Researcher: The target is a PqqD family protein from an Actinomycetes bacterium: MPGVPDVRPNPEVVFRRLEDEGVLVHLGTNRIYSLNRTGARLWELVAAGHGRSEVKEEMLSEFDVTEQQLEREIETLVSSLLDEGLFTVASSR

The starting minibinder is: SKSFGFSFDLLTPISGNFNKAVIDAIIDVIDDPEISDKKKKKFLSKIEKYFKEGGFDDEELLKYIEDFLAQ

Predicted complex (target, then binder):
């Protein structure tokens, strides 16, 4: 069983890429957030419909990081995005 | 190899009825094709600083955003 559920961007959240970073605006809560280069890439991969293992594989190929470190960082960011309502749990259907 | 950090910074929500007007104005900056990404990032850093330091007036913030859009 995966430790983190499949997620998708909340449709009430606006994402815009600014150079190598990203900005998120939550239209339901009126909060603004920033993502650094790696966080913006994670958001884009999830928004494109990639599952957790595909996100990990793609990011391992793009960034100089160990698999163990990347898994920990993804888990932390996904949990934070869920806690802020920026991600939602994806429908299994 | 160096680890990299994931981060996101939280901006304090703007309370009150002007909350939505400020958000709409911020989106107008972010979506303006005449404003470079570098200038957009500086703008967002200024907005974050205003929220973290507190004590700003919604009218003052909207005026700042409108002036930024007019340049």
């Amino acid at each position: 069983m995966p430790g983190v559920p499949d997620v998708r961007p909340n449709p009430e959240v606006v994402f815009r890429r600014l150079e190598d970073e990203g900005v998120l605006v939550h239209l339901g809560t009126n909060r603004i957030y920033s993502l650094n280069r790696t966080g913006a890439r994670l958001w884009e991969l999830v928004a494109a419909g990639h599952g957790r293992s595909e996100v990990k594989e793609e990011m391992l190929s793009e960034f100089d990081v160990t698999e163990q470190q990347l898994e920990r960082e993804i888990e932390t960011l996904v949990s934070s995005l869920l806690d802020e309502g920026l991600f939602t749990v994806a429908s299994s259907r | 190899s160096k680890s990299f950090g994931f981060s996101f910074d939280l901006l304090t929500p703007i309370s009150g009825n002007f909350n939505k007007a400020v958000i709409d104005a911020i989106i107008d900056v972010i979506d303006d094709p005449e404003i470079s990404d570098k200038k957009k990032k500086k703008f967002l850093s200024k907005i974050e600083k205003y929220f973290k330091e507190g004590g700003f007036d919604d009218e003052e913030l909207l005026k700042y955003i409108e002036d930024f859009l007019a340049q």

Modeller: Every structure and effect here is a computed prediction, with no laboratory measurement behind it.

Researcher: In which direction does the binder mutation pair Thr12→Ile + Pro13→Lys push predicted binding?

Modeller: Downward. Neither strand position holds a lasting contact before or after. The pose shifts, and although the binder's opening loop finds new contacts, its Ile23 leaves target Asn30 and Ile32, and its Phe6 leaves target Leu70. The starting design remains the parent sequence.

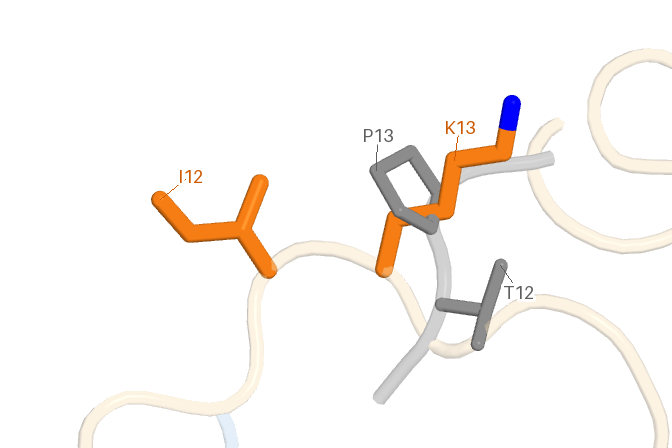
Pro13→Lys and Thr12→Ile, with old side chains gray and new ones orange; target residues, blue in these close-ups, are too distant to appear. Dashes in these pictures mark polar contacts in a single prediction; the description keeps to bonds found in a majority of the models.

Researcher: Does binding survive Ser1→Asn + Ile23→Val intact?

Modeller: Yes, it is predicted to stay about level, so the parent sequence stays. The smaller Val23, in the first helix, keeps target Asn30 but loses Ile32. Asn1 grazes target Asp64, and binder Phe18 picks up Asn30, perhaps compensating.

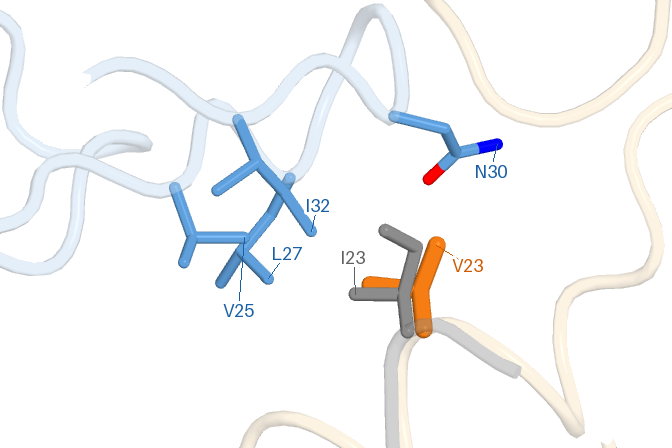
Ile23→Val beside target Val25, Leu27, Asn30 and Ile32.

Researcher: Following Phe4→Gln + Pro13→Glu + Ile23→Ala + Ile26→Leu, how does the candidate compare with the parent sequence?

Modeller: It is predicted to bind worse, with no reliable placement. Phe4 rested against target Phe63, while Ile23 and Ile26 covered target Ile32. Glutamine and alanine offer less hydrophobic surface, a plausible but unisolated cause.

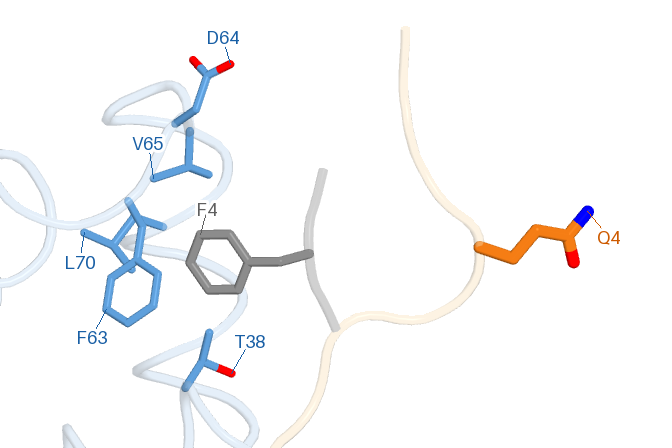
Phe4→Gln on the earlier pose, near target Phe63, Asp64 and Val65.

Researcher: Does Lys2→His + Phe6→Trp + Pro13→Tyr + Lys40→Trp hurt binding?

Modeller: Yes, severely in the prediction, and the pose becomes uncertain. Phe6 lay against target Thr38, Leu70 and Glu73, and Lys40 against target Leu18. Tryptophan may be too bulky at either site.

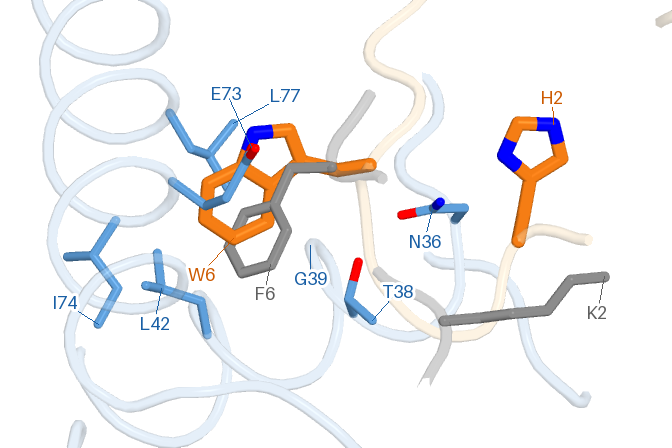
Phe6→Trp and Lys2→His, with target Thr38, Leu42, Glu73 and Leu77.

Researcher: Which way does Leu11→Asp + Pro13→Lys + Asn17→Gln + Ile30→Leu move binding?

Modeller: Upward, by prediction, and this becomes the parent sequence. Positions 11 and 13, previously unengaged, now form backbone hydrogen bonds with target Ser34 and Ile32 respectively, as strands do in a sheet. Gln17 brushes target Thr29, while Leu30 meets target Arg16 and Val23 more lightly than isoleucine did. Removing proline frees a backbone NH for pairing, but Lys13 also appeared in the first candidate, so it is no guarantee.

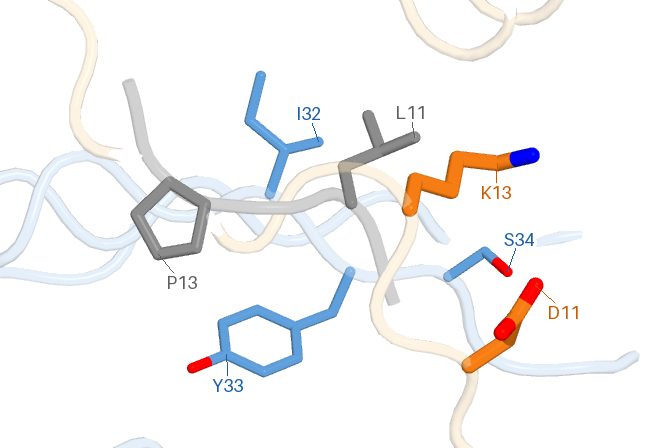
Leu11→Asp and Pro13→Lys alongside target Ile32, Tyr33 and Ser34.

Researcher: Does binding hold up under Ile14→Glu + Asp37→Glu?

Modeller: No, it is predicted to weaken. Ile14 lay against target Ile32 and paired with its backbone; Glu14 does neither, and the pose shifts. Glu37 preserves the contact with target Leu18 and the hydrogen bond to Glu19's backbone, so the new charge in the strand is the likelier culprit.

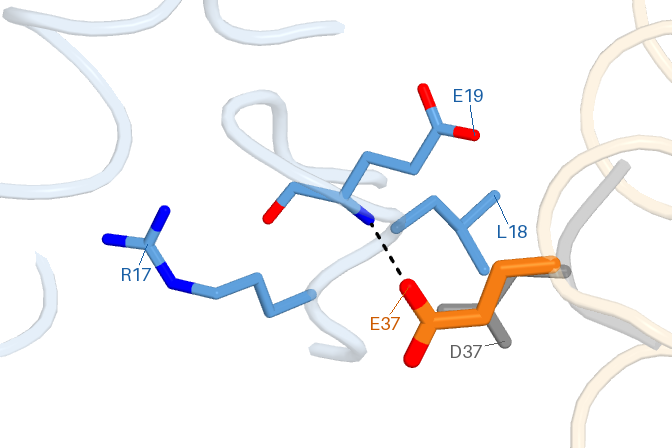
Asp37→Glu next to target Arg17, Leu18 and Glu19.

Researcher: With Phe6→Leu + Phe8→Tyr + Leu10→His + Gln17→Asp, how does the binder compare with the parent sequence?

Modeller: Its predicted binding is far worse, with no dependable pose. The parent's Phe6, Phe8 and Leu10 cover a largely hydrophobic stretch of target, including Phe63, Leu70, Leu77 and Leu81. Burying a hydroxyl or a polar histidine there could be costly.

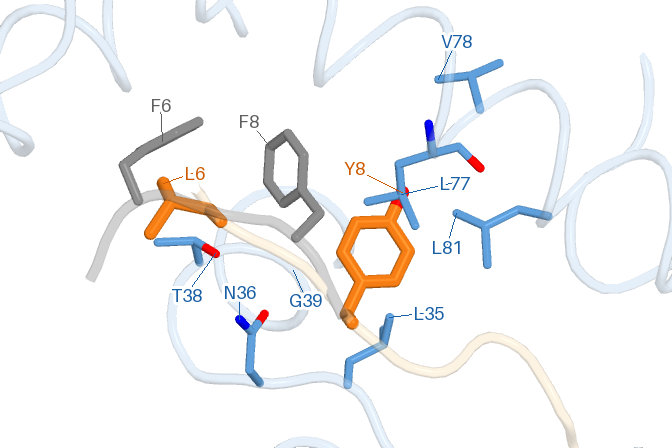
Phe6→Leu and Phe8→Tyr on the earlier pose, near target Leu35, Thr38 and Leu77.

Researcher: Does Phe6→Leu + Phe8→Ile + Thr12→Gly harm binding?

Modeller: Yes, the prediction is weaker. Leu6 and Ile8 both reach target Leu77 but give up the rings' contacts with Met59 and Leu70. Gly12 loses target Tyr33, and binder Lys13 loses its backbone bond to Ile32. Smaller side chains seem to fill this surface less well, and glycine may loosen the strand.

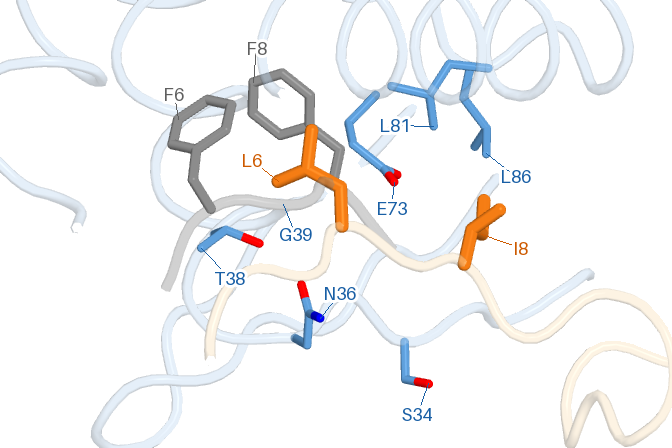
Phe8→Ile and Phe6→Leu, with target Asn36, Thr38 and Glu73.

Researcher: Where does Phe4→Tyr + Phe6→Leu + Phe8→Ile + Leu30→Phe send binding?

Modeller: Sharply downward in the prediction, leaving the pose unresolved. The same two rings disappear, and a larger side chain enters the helix position facing target Arg16 and Val23. Crowding there may add to the loss, though Tyr4, at a position that skimmed target Asp64, cannot be excluded.

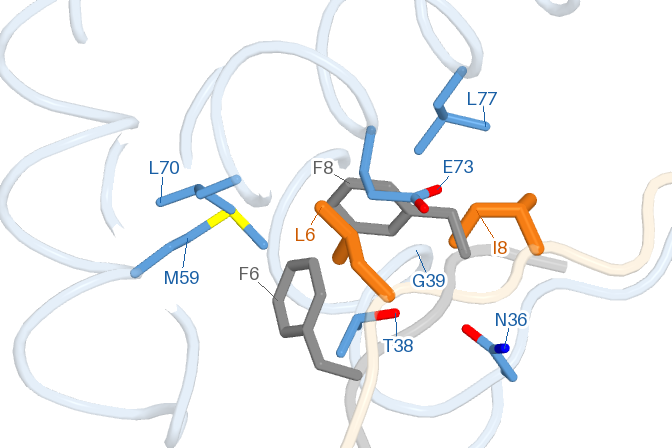
Phe8→Ile and Phe6→Leu, with target Met59, Leu70 and Leu77.

Researcher: Does binding come through Ser3→His + Asp37→Lys intact?

Modeller: No, predicted binding falls steeply, and no trustworthy pose emerges. Ser3 had no regular partner, whereas Asp37, in the second helix, touched target Leu18 and hydrogen-bonded to Glu19's backbone. Glutamate kept that bond earlier; lysine cannot accept one from a backbone NH, which may explain the drop.

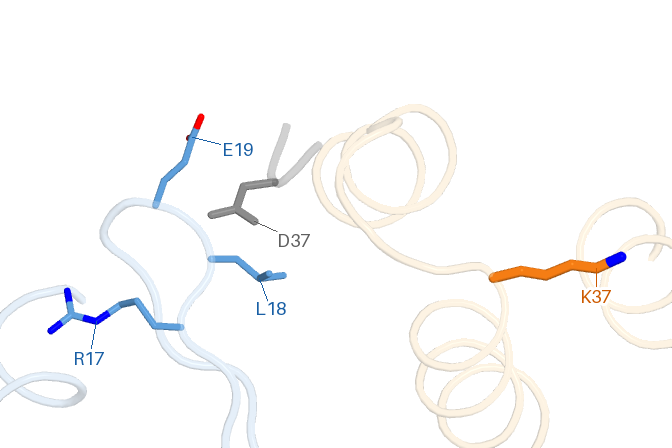
Asp37→Lys on the earlier pose, beside target Arg17, Leu18 and Glu19.

Researcher: Following Thr12→Ile + Asp32→Glu + Glu34→Ser, how does the candidate measure up to the parent sequence?

Modeller: It is predicted to bind better and becomes the new parent sequence. Thr12 touched only target Tyr33; Ile12, similarly branched but nonpolar, also reaches Leu35 and Leu77. Binder positions 32 and 34 stay off the interface. The pose shifts, with Phe8 taking over target Phe63 from Phe6. Ile12 found no partner in the first candidate, so any benefit probably depends on the strand being paired.

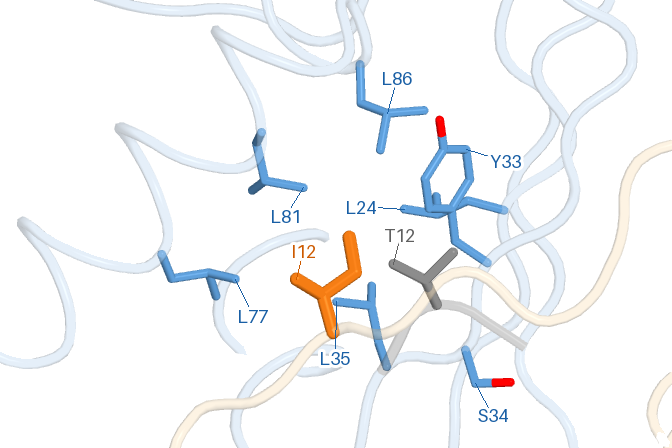
Thr12→Ile among target Tyr33, Leu35, Leu77 and Leu81.

Researcher: Is Ser3→Tyr + Leu10→Lys damaging to binding?

Modeller: No, it is predicted to help, and both mutations join the parent sequence. Leu10 had been nestled against target Leu42, Met59, Ile74 and Leu77, while Lys10 only grazes Asn36. However, binder Phe6 returns to target Thr38, Phe63 and Leu70 as Phe8 withdraws, and Tyr3 lightly meets target Glu62 through Asp64. Lysine's preference for water may favor this loop arrangement, but the contacts alone do not explain the gain.

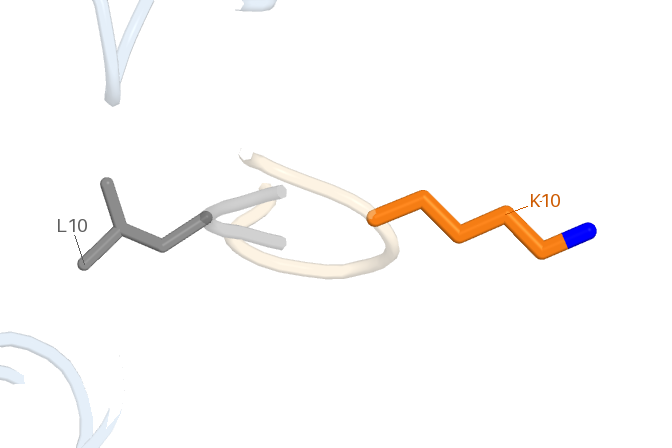
Leu10→Lys, with no target residue near enough to draw.

Researcher: In which direction does Phe4→Trp + Lys10→Arg + Leu44→Ile push binding?

Modeller: Nowhere; the prediction stays put, as does the parent sequence. Trp4 touches target Asp64 more lightly, Arg10 skims Asn36 as lysine did, and Ile44 still meets Val23. Each mutation preserves the side chain's chemical character, which probably explains the tolerance.

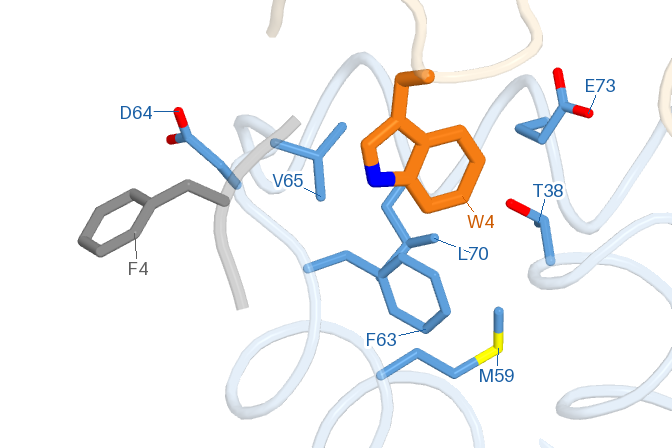
Phe4→Trp near target Phe63, Asp64 and Val65.

Researcher: Does binding withstand Lys2→Leu + Phe8→Leu + Asp11→Glu + Lys40→Arg?

Modeller: No, it is predicted to weaken greatly, with no credible pose. Lys2 and Phe8 made only glancing contacts, and Lys40 leaned on target Leu18. Asp11 was more involved, hydrogen-bonding with target Asn36 and touching Leu77. Glutamate's extra length might spoil that fit.

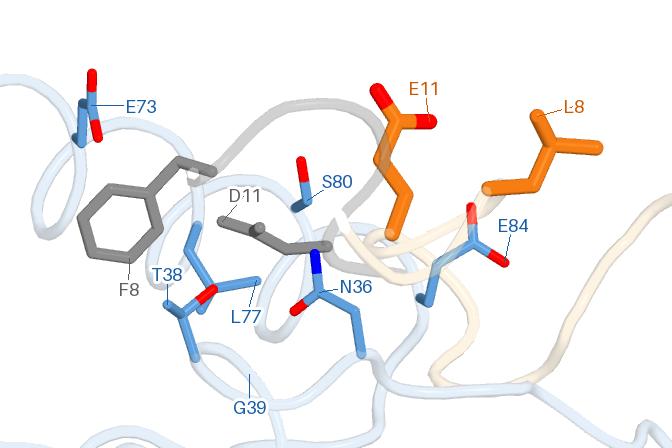
Asp11→Glu and Phe8→Leu on the earlier pose, near target Asn36, Glu73 and Leu77.

Researcher: After Asp9→Arg + Lys13→Ile, how does the binder stand against the parent sequence?

Modeller: Far worse, as predicted binding goes, and it docks differently. Lys13 paired with the backbone of target Ser34; Ile13 has no lasting contact. Arg9, at a position that formerly brushed target Asn36, takes over Ser34. This suggests the strand has slipped out of register.

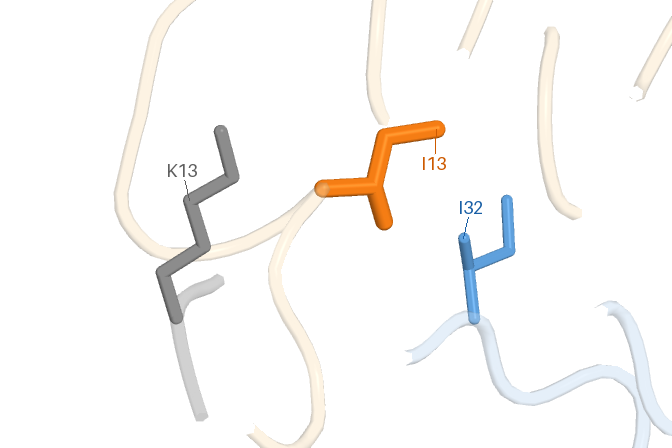
Lys13→Ile with target Ile32, the old binder overlaid on the new pose.

Researcher: Does Lys2→Tyr + Leu30→Tyr + Leu44→Trp hurt binding?

Modeller: Yes, the predicted loss is large and the placement unreliable. Leu30 and Leu44 meet target Val23 from separate helices, and large rings could crowd that spot or disturb the binder's own fold. Tyr2 also removes a positive charge near target Glu62.

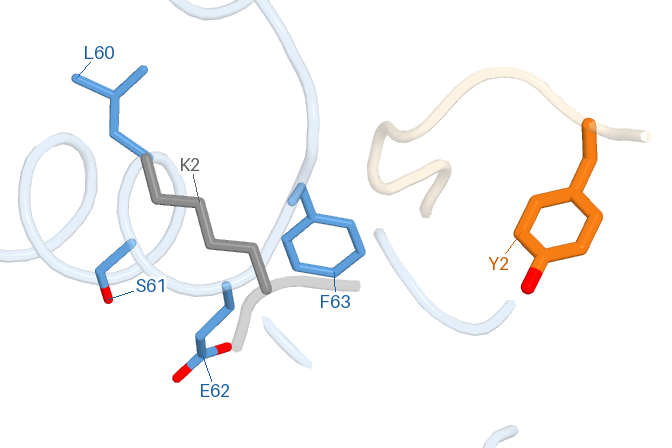
Lys2→Tyr on the earlier pose, beside target Ser61, Glu62 and Phe63.

Researcher: Which way does Tyr3→Arg + Asp11→Leu + Asp31→Tyr shift binding?

Modeller: Far downward, the prediction says, without a convincing pose. Leu11 lacks a side chain that can hydrogen-bond to target Asn36, and Tyr31 cannot keep the salt bridge to target Arg16. Either could matter, as could replacing Tyr3 near target Phe63.

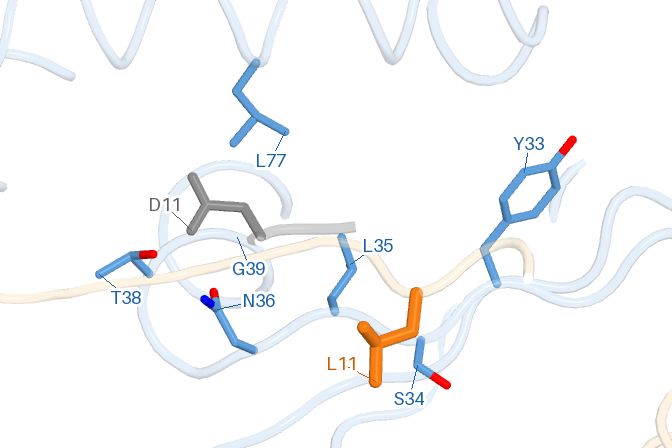
Asp11→Leu on the earlier pose, near target Leu35, Asn36 and Leu77.

Researcher: Does binding survive Phe8→His + Lys10→Tyr + Lys20→Leu + Lys40→Arg?

Modeller: No, predicted binding drops heavily and the pose is in doubt. Positions 8, 10 and 20 only brushed target Glu73, Asn36 and Asn30, respectively, so the contacts explain little. Arg40, at the position facing target Leu18, has now accompanied two large losses but never appears alone.

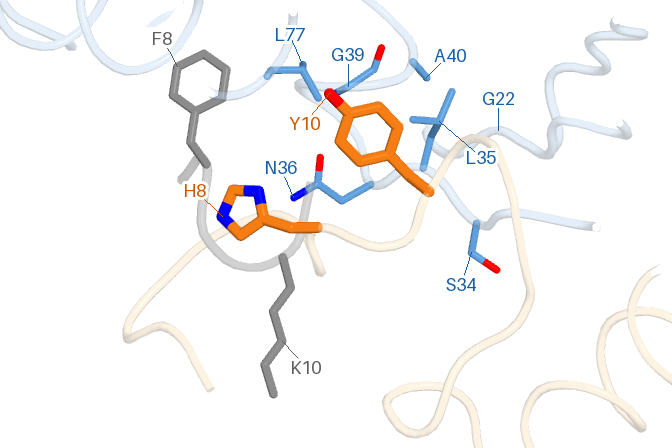
Lys10→Tyr and Phe8→His on the earlier pose, near target Leu35, Asn36 and Leu77.

Researcher: Following Lys2→Met + Phe8→Val + Ile12→Leu + Ile23→Val, how does the candidate compare with the parent sequence?

Modeller: It is predicted to bind far worse, with no settled placement. Ile12 fitted against target Tyr33, Leu35 and Leu77, and leucine differs in shape and favors strands less. Val23 was tolerated earlier, though in another background. Phe8 is also gone, so the cause stays ambiguous.

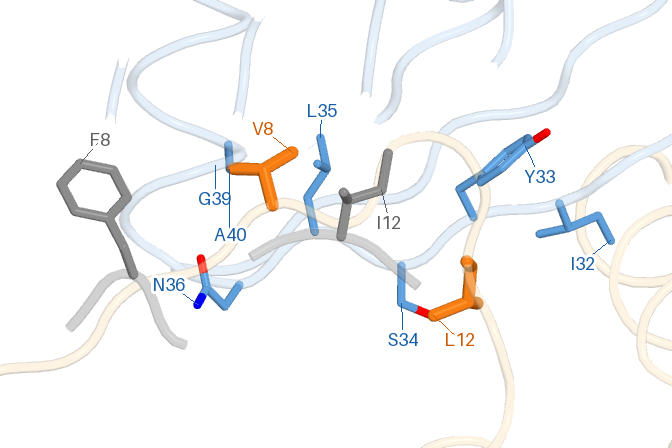
Ile12→Leu and Phe8→Val on the earlier pose, near target Tyr33, Ser34 and Leu35.

Researcher: Which design comes out best overall?

Modeller: The parent sequence that gained Ser3→Tyr + Leu10→Lys, on top of Leu11→Asp + Pro13→Lys + Asn17→Gln + Ile30→Leu and Thr12→Ile + Asp32→Glu + Glu34→Ser. It has a confidently modelled interface and is predicted to bind far better than the start: SKYFGFSFDKDIKISGQFNKAVIDAIIDVLDEPSISDKKKKKFLSKIEKYFKEGGFDDEELLKYIEDFLAQ

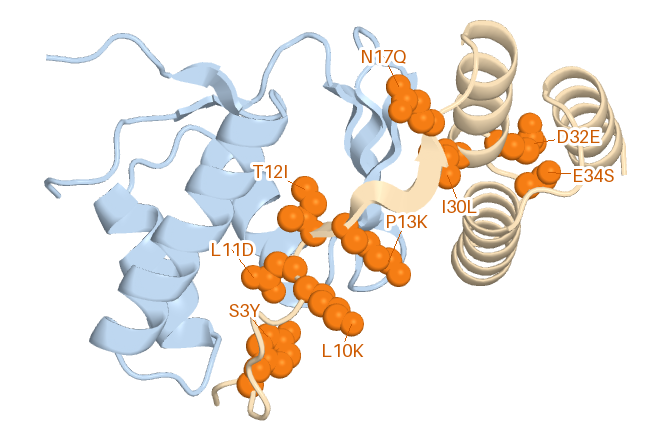
The whole final complex, with the target pale blue, the binder pale orange and side chains changed from the start as orange spheres.

Researcher: What does this target want from a binder?

Modeller: The predictions favor a segment from binder Asp11 to Phe18 that pairs its backbone with target Asn36, Ser34, Ile32 and Asn30. Along it, they favor a short hydrogen-bonding side chain at 11, a branched hydrophobe at 12 against target Tyr33, Leu35 and Leu77, lysine at 13 and a nonpolar residue at 14. In the preceding loop, Phe6 covers target Phe63, Val65 and Leu70, while position 10 can be positively charged.

On the helices, they favor medium aliphatic side chains at 23, 26, 27, 30 and 44, covering target Val23, Val25 and Ile32. Charges complete the fit: binder Asp31 pairs with target Arg16, Asp37 bonds to target Glu19's backbone, and Lys41 pairs with target Glu19 and Glu21.

They disfavor replacing Phe6 or Phe8, placing large rings at 30, 40 or 44, adding charge at 14 and reversing it at 37. Because mutations always came in groups, each of these preferences is an inference.